# Reviewing a minibinder for the transcriptional repressor NrdR

The surface covered by the binder lay mostly near the C-terminal end of NrdR, a bacterial transcriptional repressor, and comprised several helical segments and nearby loops. The binder was a 63-residue miniprotein with two helices. No binder described here was made or tested; all structures and binding effects were predicted.

Target sequence: MKCPKCSNMDSKVVDSRMIEEGGVIRRRRECERCGHRYTTFERIGNVELVVIKKDGTKEMYDRAKLKKAVMLAFAKRSVQPDVIDALISNLEVKWQSEGSEVLSTKIGEDILASLREIDPVVYVRFASVYQSFNSFEDFKQFIE

Starting binder: SRFSEEELREILGSLLEVREILEEILAEAISDGDFEKVEEVRPILERVERMIAFVREKLRERQ

Backbone model:
């Protein structure tokens, strides 16, 4: 496990316990290089969602892909490091509660709704990257 | 108005940065011969170019 303080890859587990009725293993780790102690959580898999694209094709939901798009929208703008992760995690809970499949357009709409309340410039940047403006006319209406 | 002149300038600057990133992605895709990526990125870049032109026009009108 990569140490969050010094990036050394070697750590030892100093404590483990199962939480959430066995769904998560919480581990206390100590970096073997710098001695920094940190906590990790082990759970089965990433979010298990199928994304249905506009043409009807399906692909597995990819949090890293979505996070890159959102982070691009915040490039060169001040944002607390945890805001992006919290935004995505809150929406993932919502989508998982609604089913095992989610429309790609709904993903875009839900993120845009959250971003609009935070920063309208970030909203425009995300919309342009994630293709949420389906046409130039949608963009014109947003600006006007 | 929904956006001030200053906000429109920030939107324009952001779109220009997105264009630069897309141009780099497109250049890499062309160099790698990744035709699927080229076809994916090119329409997005074209739409961003139109957005840039529109925001510039709105700024010109504000004077």
């Amino acid at each position: 496990m990569k140490c969050p303080k010094c990036s050394n890859m070697d750590s030892k587990v100093v404590d483990s316990r199962m939480i959430e009725e066995g769904g998560v293993i919480r581990r206390r780790r100590e970096c073997e290089r710098c001695g920094h102690r940190y906590t990790t959580f082990e759970r089965i898999g990433n979010v298990e969602l199928v994304v249905i694209k506009k043409d009807g094709t399906k692909e597995m939901y990819d949090r890293a892909k979505l996070k890159k798009a959102v982070m691009l929208a915040f490039a060169k703008r001040s944002v607390q490091p945890d805001v992006i992760d919290a935004l995505i995690s809150n929406l993932e809970v919502k989508w998982q509660s609604e089913g095992s499949e989610v429309l790609s357009t709904k993903i875009g709409e839900d993120i845009l709704a959250s971003l609009r309340e935070i920063d309208p410039v970030v909203y425009v940047r995300f919309a342009s990257v994630y293709q949420s403006f389906n046409s130039f006319e949608d963009f014109k209406q947003f600006i006007e | 108005s929904r956006f001030s002149e200053e906000e429109l300038r920030e939107i324009l600057g952001s779109l220009l940065e997105v264009r630069e990133i897309l141009e780099e992605i497109l250049a890499e895709a062309i160099s790698d011969g990744d035709f699927e990526k080229v076809e994916e990125v090119r329409p997005i870049l074209e739409r961003v170019e139109r957005m840039i032109a529109f925001v510039r026009e709105k700024l010109r009108e504000r004077q």

Every mutation was made in the binder, on the best design so far. At first that was the starting sequence, which had no reliable modelled position on the target.

## Arginine 2 to aspartate and arginine 47 to tyrosine

Arg2 sat in the binder's opening loop and Arg47 in its second helix, neither with known contacts. Removing these positive charges hurt predicted binding, and the pair was dropped. With the pose still uncertain, the cause was unclear.

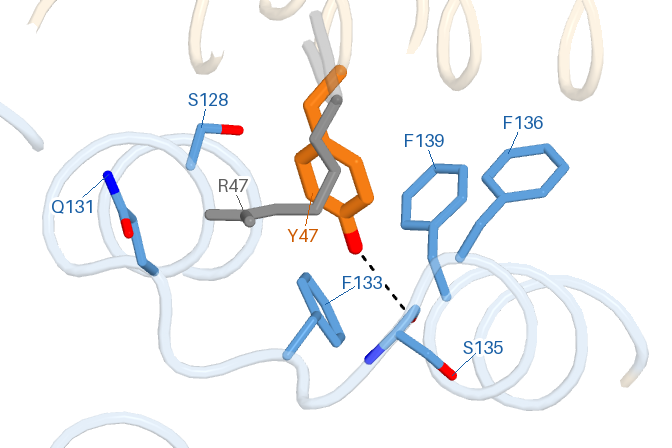
Arginine 47 to tyrosine near target Ser128, Gln131 and Phe136, with the old side chain gray, the new one orange and the target blue. Only one of the repeated predictions is pictured each time, with dashes for its possible hydrogen bonds; the text counts only contacts that most of the models share.

## Leucine 8 to alanine, glutamate 10 to arginine, valine 48 to phenylalanine and methionine 51 to phenylalanine

Leu8 and Glu10 lay in the first helix, Val48 and Met51 in the second, all without established partners. Engineered in together, the mutations loosened predicted binding and were discarded. No dependable pose emerged to explain why.

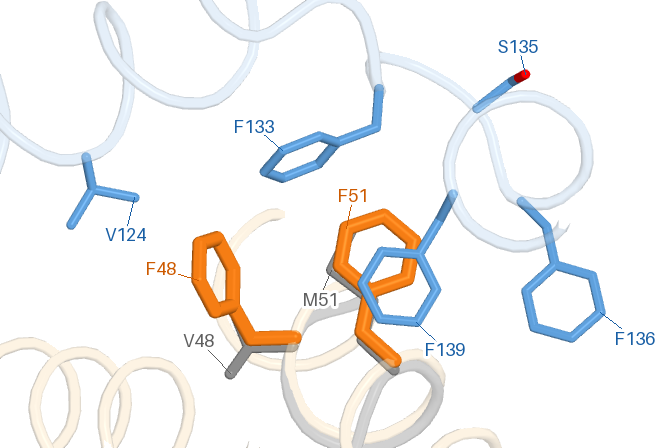
Valine 48 and methionine 51 to phenylalanine near target Val124, Phe136 and Phe139, with the old binder laid onto the new pose.

## Phenylalanine 54 to tyrosine

Phe54, in the second helix, had no assignable contacts yet. Adding a hydroxyl to its ring tended to leave predicted binding alone. The pose remained unresolved, and the starting sequence stayed.

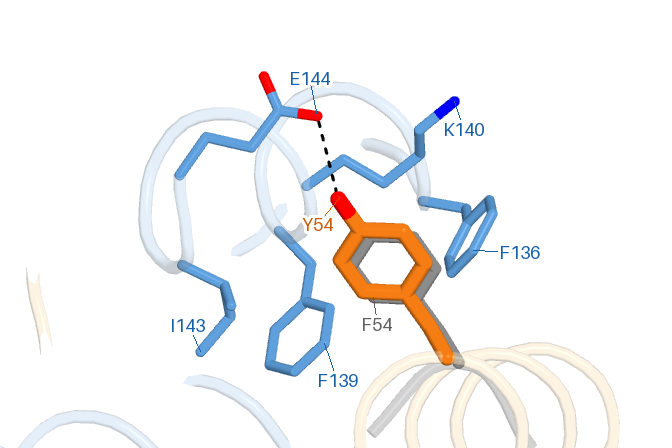
Phenylalanine 54 to tyrosine beside target Phe136, Phe139 and Ile143.

## Isoleucine 11 to phenylalanine

The partners of Ile11, in the first helix, were likewise unknown. Relative to the start, predicted binding improved, making this the best design so far.

The binder now had a well-defined pose, with Phe11 against target Pro120, Val121, Val124, Phe142 and Ile143. The broad ring probably filled this hydrophobic patch more fully than isoleucine could, anchoring the helix.

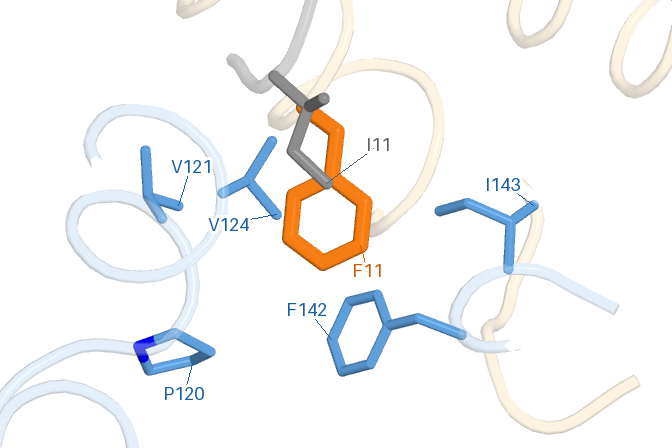
Isoleucine 11 to phenylalanine among target Pro120, Val121, Val124, Phe142 and Ile143.

## Phenylalanine 3 to tyrosine

From the opening loop, Phe3 rested on target Phe142 and Ile143. With tyrosine in place, predicted binding fell, so phenylalanine stayed. The pose became uncertain again; the hydroxyl may have been awkward beside these nonpolar residues, at least in this version of the binder.

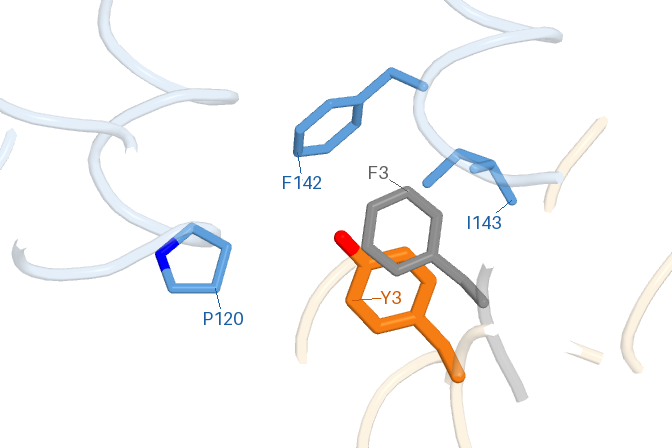
Phenylalanine 3 to tyrosine near target Pro120, Phe142 and Ile143.

## Phenylalanine 3 to tyrosine and phenylalanine 54 to tyrosine

Phe3 shared target Ile143 with Phe54, which also lay against target Phe136, Phe139, Lys140 and Glu144. The double mutant underperformed the best design so far in the prediction and was set aside. It lacked a reliable pose, but so had Tyr3 alone, leaving the effect of Tyr54 unclear.

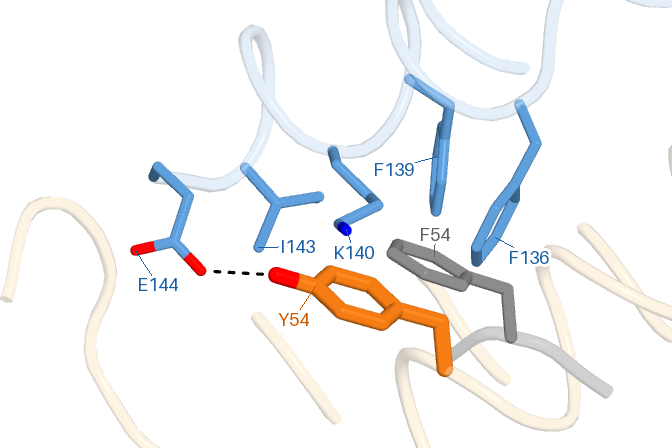
Phenylalanine 54 to tyrosine near target Phe136, Phe139, Lys140, Ile143 and Glu144.

## Phenylalanine 3 to asparagine and leucine 8 to alanine

Phe3 and Leu8 both leaned on target Ile143, and Phe3 also on Phe142. Shrinking them hurt predicted binding badly, and neither change was kept. The pose was no longer defined, plausibly because both mutations withdrew hydrophobic cover from the same spot.

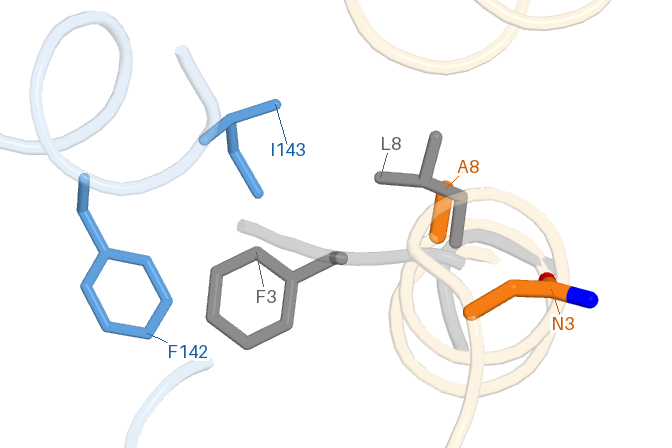
Phenylalanine 3 to asparagine and leucine 8 to alanine, laid onto the earlier pose beside target Phe142 and Ile143.

## Phenylalanine 54 to asparagine

Phe54 spanned the target surface from Phe136 to Glu144. Introduced alone, asparagine greatly loosened predicted binding and was rejected. No trustworthy pose remained. A short polar amide probably could not replace a ring against target Phe136, Phe139 and Ile143.

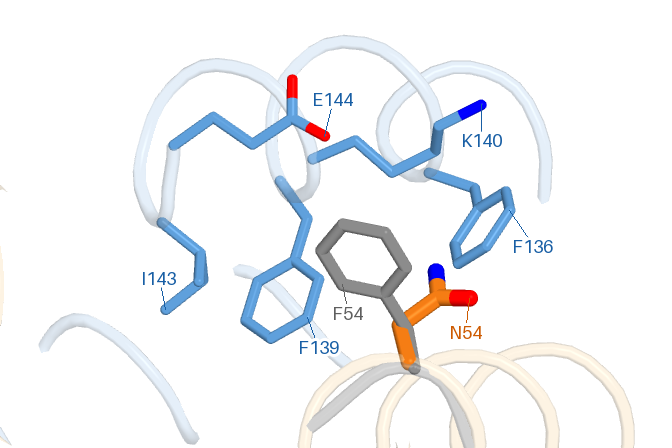
Phenylalanine 54 to asparagine, laid onto the earlier pose near target Phe136, Phe139 and Ile143.

## Arginine 47 to valine and phenylalanine 54 to tryptophan

Arg47 hydrogen-bonded to target Ser135 and the backbone of target Ser128 and Tyr130, while Phe54 covered the patch around target Phe139. This combination tended to worsen predicted binding and was dropped. The pose was unreliable. Valine could not make those side-chain hydrogen bonds and tryptophan may have been too bulky, but the effects were not separated.

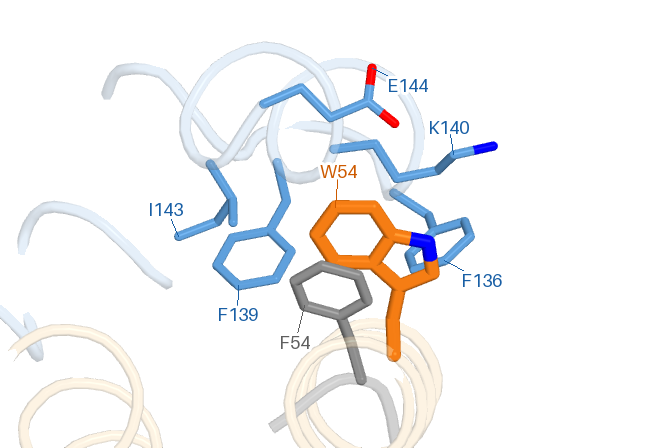
Phenylalanine 54 to tryptophan near target Phe136, Phe139 and Ile143.

## Glutamate 17 to arginine, proline 43 to alanine, phenylalanine 54 to tyrosine and valine 55 to serine

Glu17, in the first helix, formed a salt bridge with target Arg125. In the second, Pro43 had no steady partner, while Phe54 and Val55 both met target Phe139. Predicted binding deteriorated sharply, and the set was discarded. The pose lost definition. Facing target Arg125 with another arginine was one likely cost, and making the contacts with target Phe139 more polar was another.

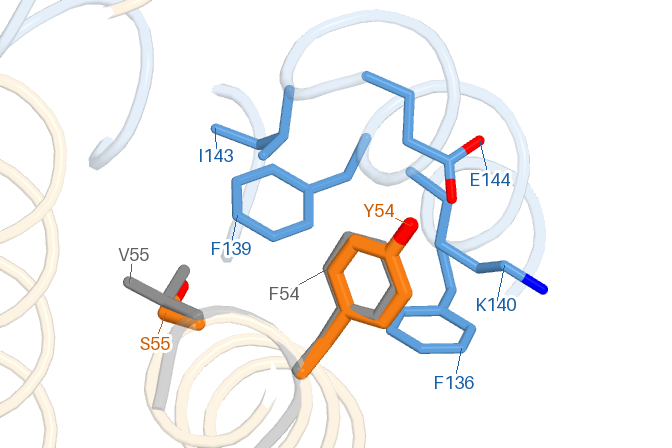
Phenylalanine 54 to tyrosine and valine 55 to serine, laid onto the earlier pose near target Phe136, Phe139 and Ile143.

## Serine 14 to alanine and arginine 47 to histidine

Ser14, in the first helix, touched and hydrogen-bonded to target Arg125; Arg47 bonded to target Ser128, Tyr130 and Ser135. With both mutations in place, predicted binding rose, and both were carried forward.

Ala14 still touched target Arg125, and His47 settled against target Ser128, Gln131 and Phe136, although binder Met51 lost contact with that phenylalanine. Alanine's preference for helices or the fit of histidine's compact polar ring may have outweighed the lost hydrogen bonds.

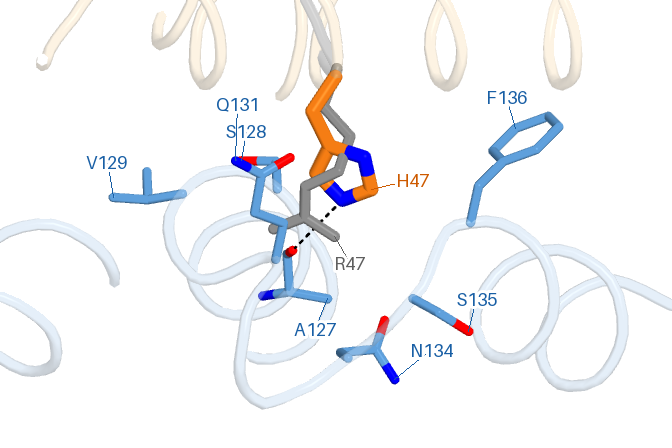
Arginine 47 to histidine near target Ser128, Gln131, Ser135 and Phe136.

## Leucine 22 to alanine and valine 48 to threonine

Leu22, in the first helix, made no lasting target contact, and Val48 pressed on target Ser128. This design was predicted to outperform the best design so far and replaced it.

Ala22 remained free of the target, and Thr48 only grazed target Ser128. However, His47 gained contact with target Ser135, and Met51 regained target Phe136. A small resettling of the second helix may have helped, though neither mutation was tried alone.

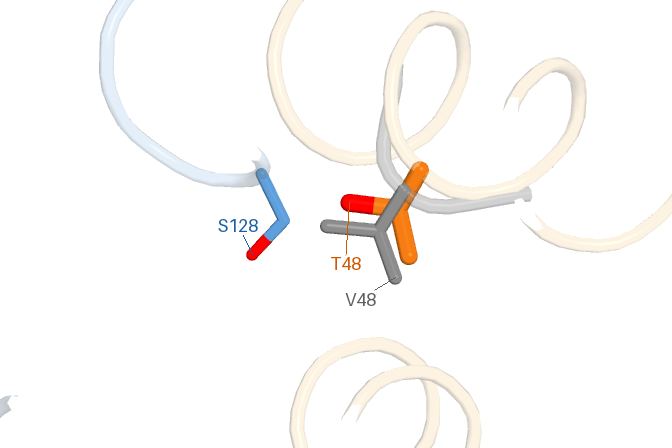
Valine 48 to threonine beside target Ser128.

## Phenylalanine 11 to valine and proline 43 to alanine

Phe11 occupied the hydrophobic patch around target Val124, while Pro43 brushed target Gln131. The pair severely hurt predicted binding and was not retained. As with the original isoleucine at position 11, there was no reliable pose, suggesting that valine was too small to anchor the helix.

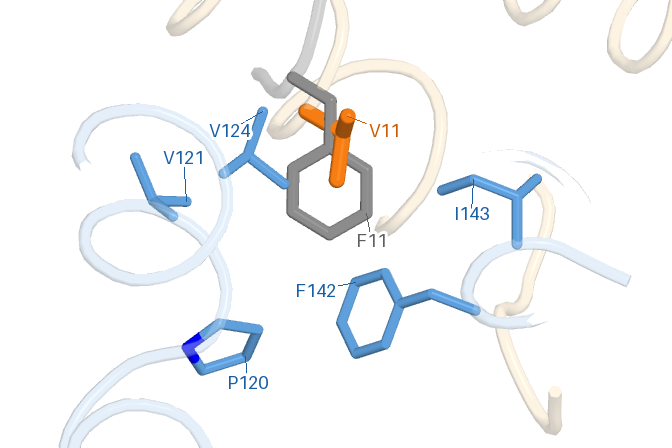
Phenylalanine 11 to valine among target Pro120, Val121, Val124, Phe142 and Ile143.

## Glutamate 10 to asparagine and isoleucine 44 to methionine

Glu10 formed a salt bridge with target Arg77 and lay against target Val121. Ile44, in the second helix, contacted target Val129. Built into the best design so far, the mutations loosened predicted binding and were dropped.

Met44 kept its partner, but Asn10 scarcely reached target Val121 and lost the salt bridge. Binder Glu17 also lost a bridge to target Lys76. Weaker charge pairing with this basic loop was the likeliest explanation.

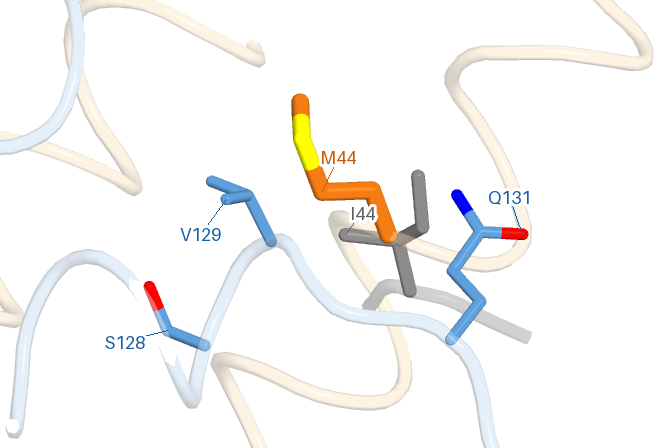
Isoleucine 44 to methionine near target Ser128, Val129 and Gln131.

## Valine 18 to serine and glutamate 46 to asparagine

Val18, in the first helix, only skimmed target Arg125, Ser128 and Val129. Glu46, in the second, had no steady partner. Together the mutations tended to improve predicted binding, and both were adopted.

Ser18 hydrogen-bonded to target Ser128, while Asn46 remained unengaged. Exchanging a marginal nonpolar contact for a matched polar one plausibly helped, although a contribution from Asn46 could not be excluded.

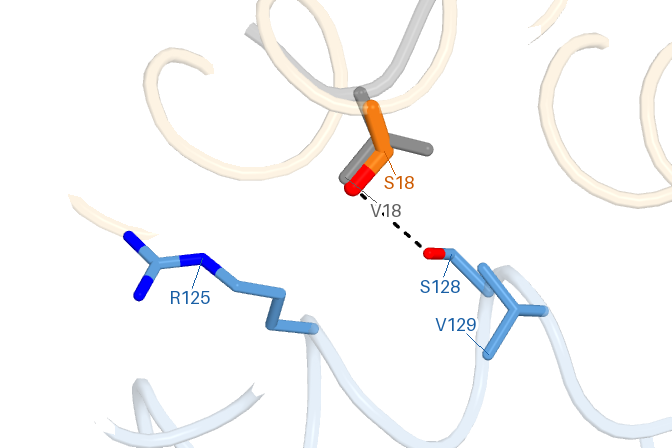
Valine 18 to serine near target Arg125, Ser128 and Val129.

## Phenylalanine 3 to leucine and proline 43 to isoleucine

Phe3 now covered target Pro120, Phe142 and Ile143, and Pro43 still brushed target Gln131. Predicted binding deteriorated steeply, so both were left as they were. The variant had no dependable pose. Position 3 may have needed a ring rather than hydrophobicity alone, though Ile43 could also have interfered.

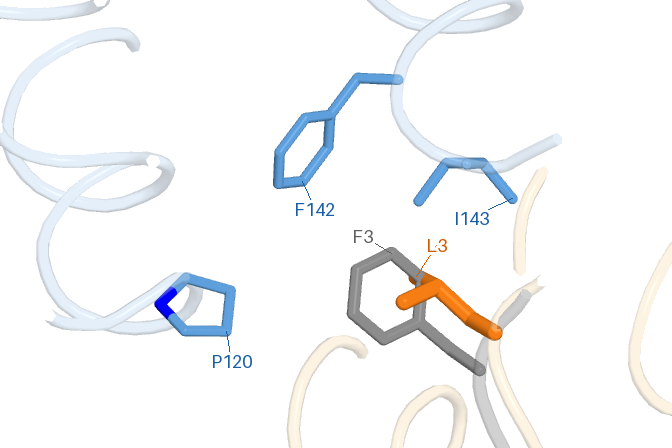
Phenylalanine 3 to leucine near target Pro120, Phe142 and Ile143.

## Phenylalanine 3 to tyrosine, glutamate 7 to glutamine, isoleucine 25 to glutamate and proline 43 to serine

Phe3 and Pro43 had those same contacts, while Glu7 and Ile25, in the first helix, had no steady ones. With these mutations in place, predicted binding rose, and all were carried forward.

Ser43 hydrogen-bonded to target Gln131. Tyr3 held target Pro120 and Phe142 but not Ile143, Gln7 and Glu25 found no stable partners, and Met51 again lost target Phe136. Since Tyr3 alone had lowered predicted binding earlier, it may simply have been tolerated here, with the new hydrogen bond one possible source of the gain.

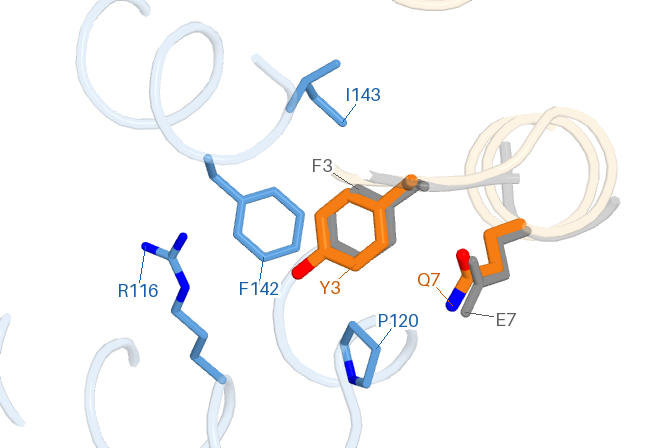
Phenylalanine 3 to tyrosine and glutamate 7 to glutamine near target Arg116, Pro120, Phe142 and Ile143.

## Phenylalanine 11 to isoleucine and methionine 51 to tyrosine

Phe11 filled its hydrophobic patch, and Met51 lay against target Ala127, Ser128 and Phe139. This design was predicted to underperform the best design so far by a wide margin and was rejected.

Ile11 reached only target Val124 and Ile143, while Tyr51 met target Phe133, Phe136 and Phe139. Binder Val55 gained target Ile143, but the links from Glu17, Ser43 and Ile44 to target Lys76, Gln131 and Val129, respectively, disappeared. Losing the anchoring ring probably mattered, and the bulky tyrosine may have added to the disturbance.

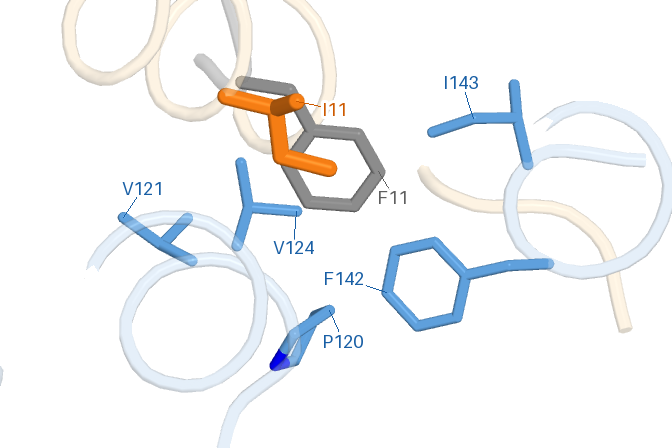
Phenylalanine 11 to isoleucine among target Pro120, Val121, Val124, Phe142 and Ile143.

## Methionine 51 to glutamine and phenylalanine 54 to lysine

Met51 and Phe54 flanked target Phe139, with Phe54 also covering target Phe136, Lys140, Ile143 and Glu144. These polar replacements greatly hurt predicted binding and were discarded.

The binder shifted. Gln51 hydrogen-bonded to target Gln141 and touched target Phe142, while Lys54 kept only target Ile143. Tyr3 and Ala14 found new contacts, but Tyr3 left target Pro120, Leu8 left target Ile143, and Glu10 lost its bridge to target Arg77. The second helix apparently needed nonpolar side chains here to stay seated.

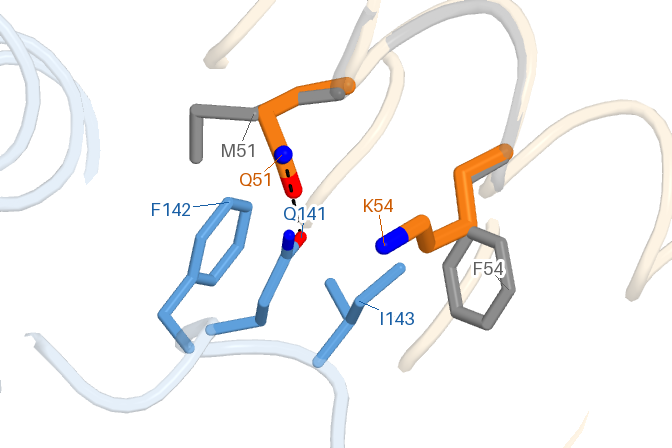
Methionine 51 to glutamine and phenylalanine 54 to lysine near target Gln141, Phe142 and Ile143, with the old binder laid onto the new pose.

## The final design and what the target wanted

The best design overall was the one that introduced Tyr3, Gln7, Glu25 and Ser43, on top of Phe11, Ala14, Ser18, Ala22, Asn46, His47 and Thr48. It had a confidently modelled interface and was predicted to bind far better than the start.

Final binder: SRYSEEQLREFLGALLESREIAEEELAEAISDGDFEKVEEVRSILNHTERMIAFVREKLRERQ

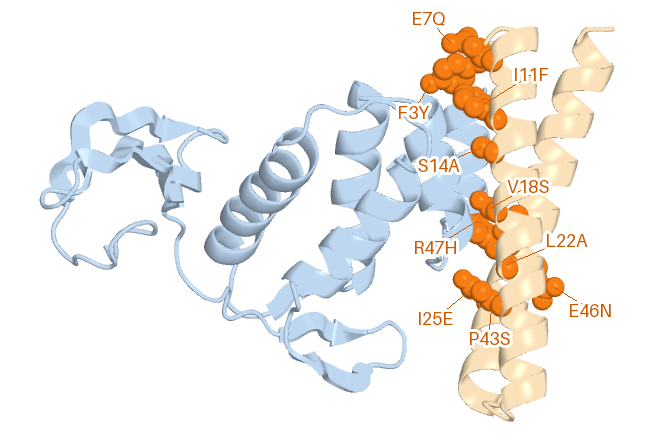
The final complex, with the target pale blue, the binder pale orange and side chains that differ from the start shown as orange spheres.

The predictions favored phenylalanine at binder positions 11 and 54, the first against target Pro120, Val121, Val124, Phe142 and Ile143, the second against target Phe136, Phe139 and Ile143. Both had support from single mutations. Around them, the favored binder had an aromatic ring at position 3 and nonpolar side chains at 8, 15, 44, 51 and 55.

With evidence mostly from combined mutations, the predictions also favored acidic Glu10 and Glu17 facing target Lys76, Arg77 and Arg125, and compact polar residues at 18, 43, 47 and 48. In the final model, Ser18 hydrogen-bonded to target Ser128 and Ser43 to target Gln131, while His47 and Thr48 bonded to the backbone of target Ala127 and Ser128, respectively. Binder Lys58 paired with target Glu144, whereas Arg2 remained close to the like charge of target Arg116.

The changes to avoid, on these predictions, were smaller aliphatic residues at 11, loss of the ring at 3, polar nonaromatic residues at 54, and removal or reversal of the negative charges at 10 and 17.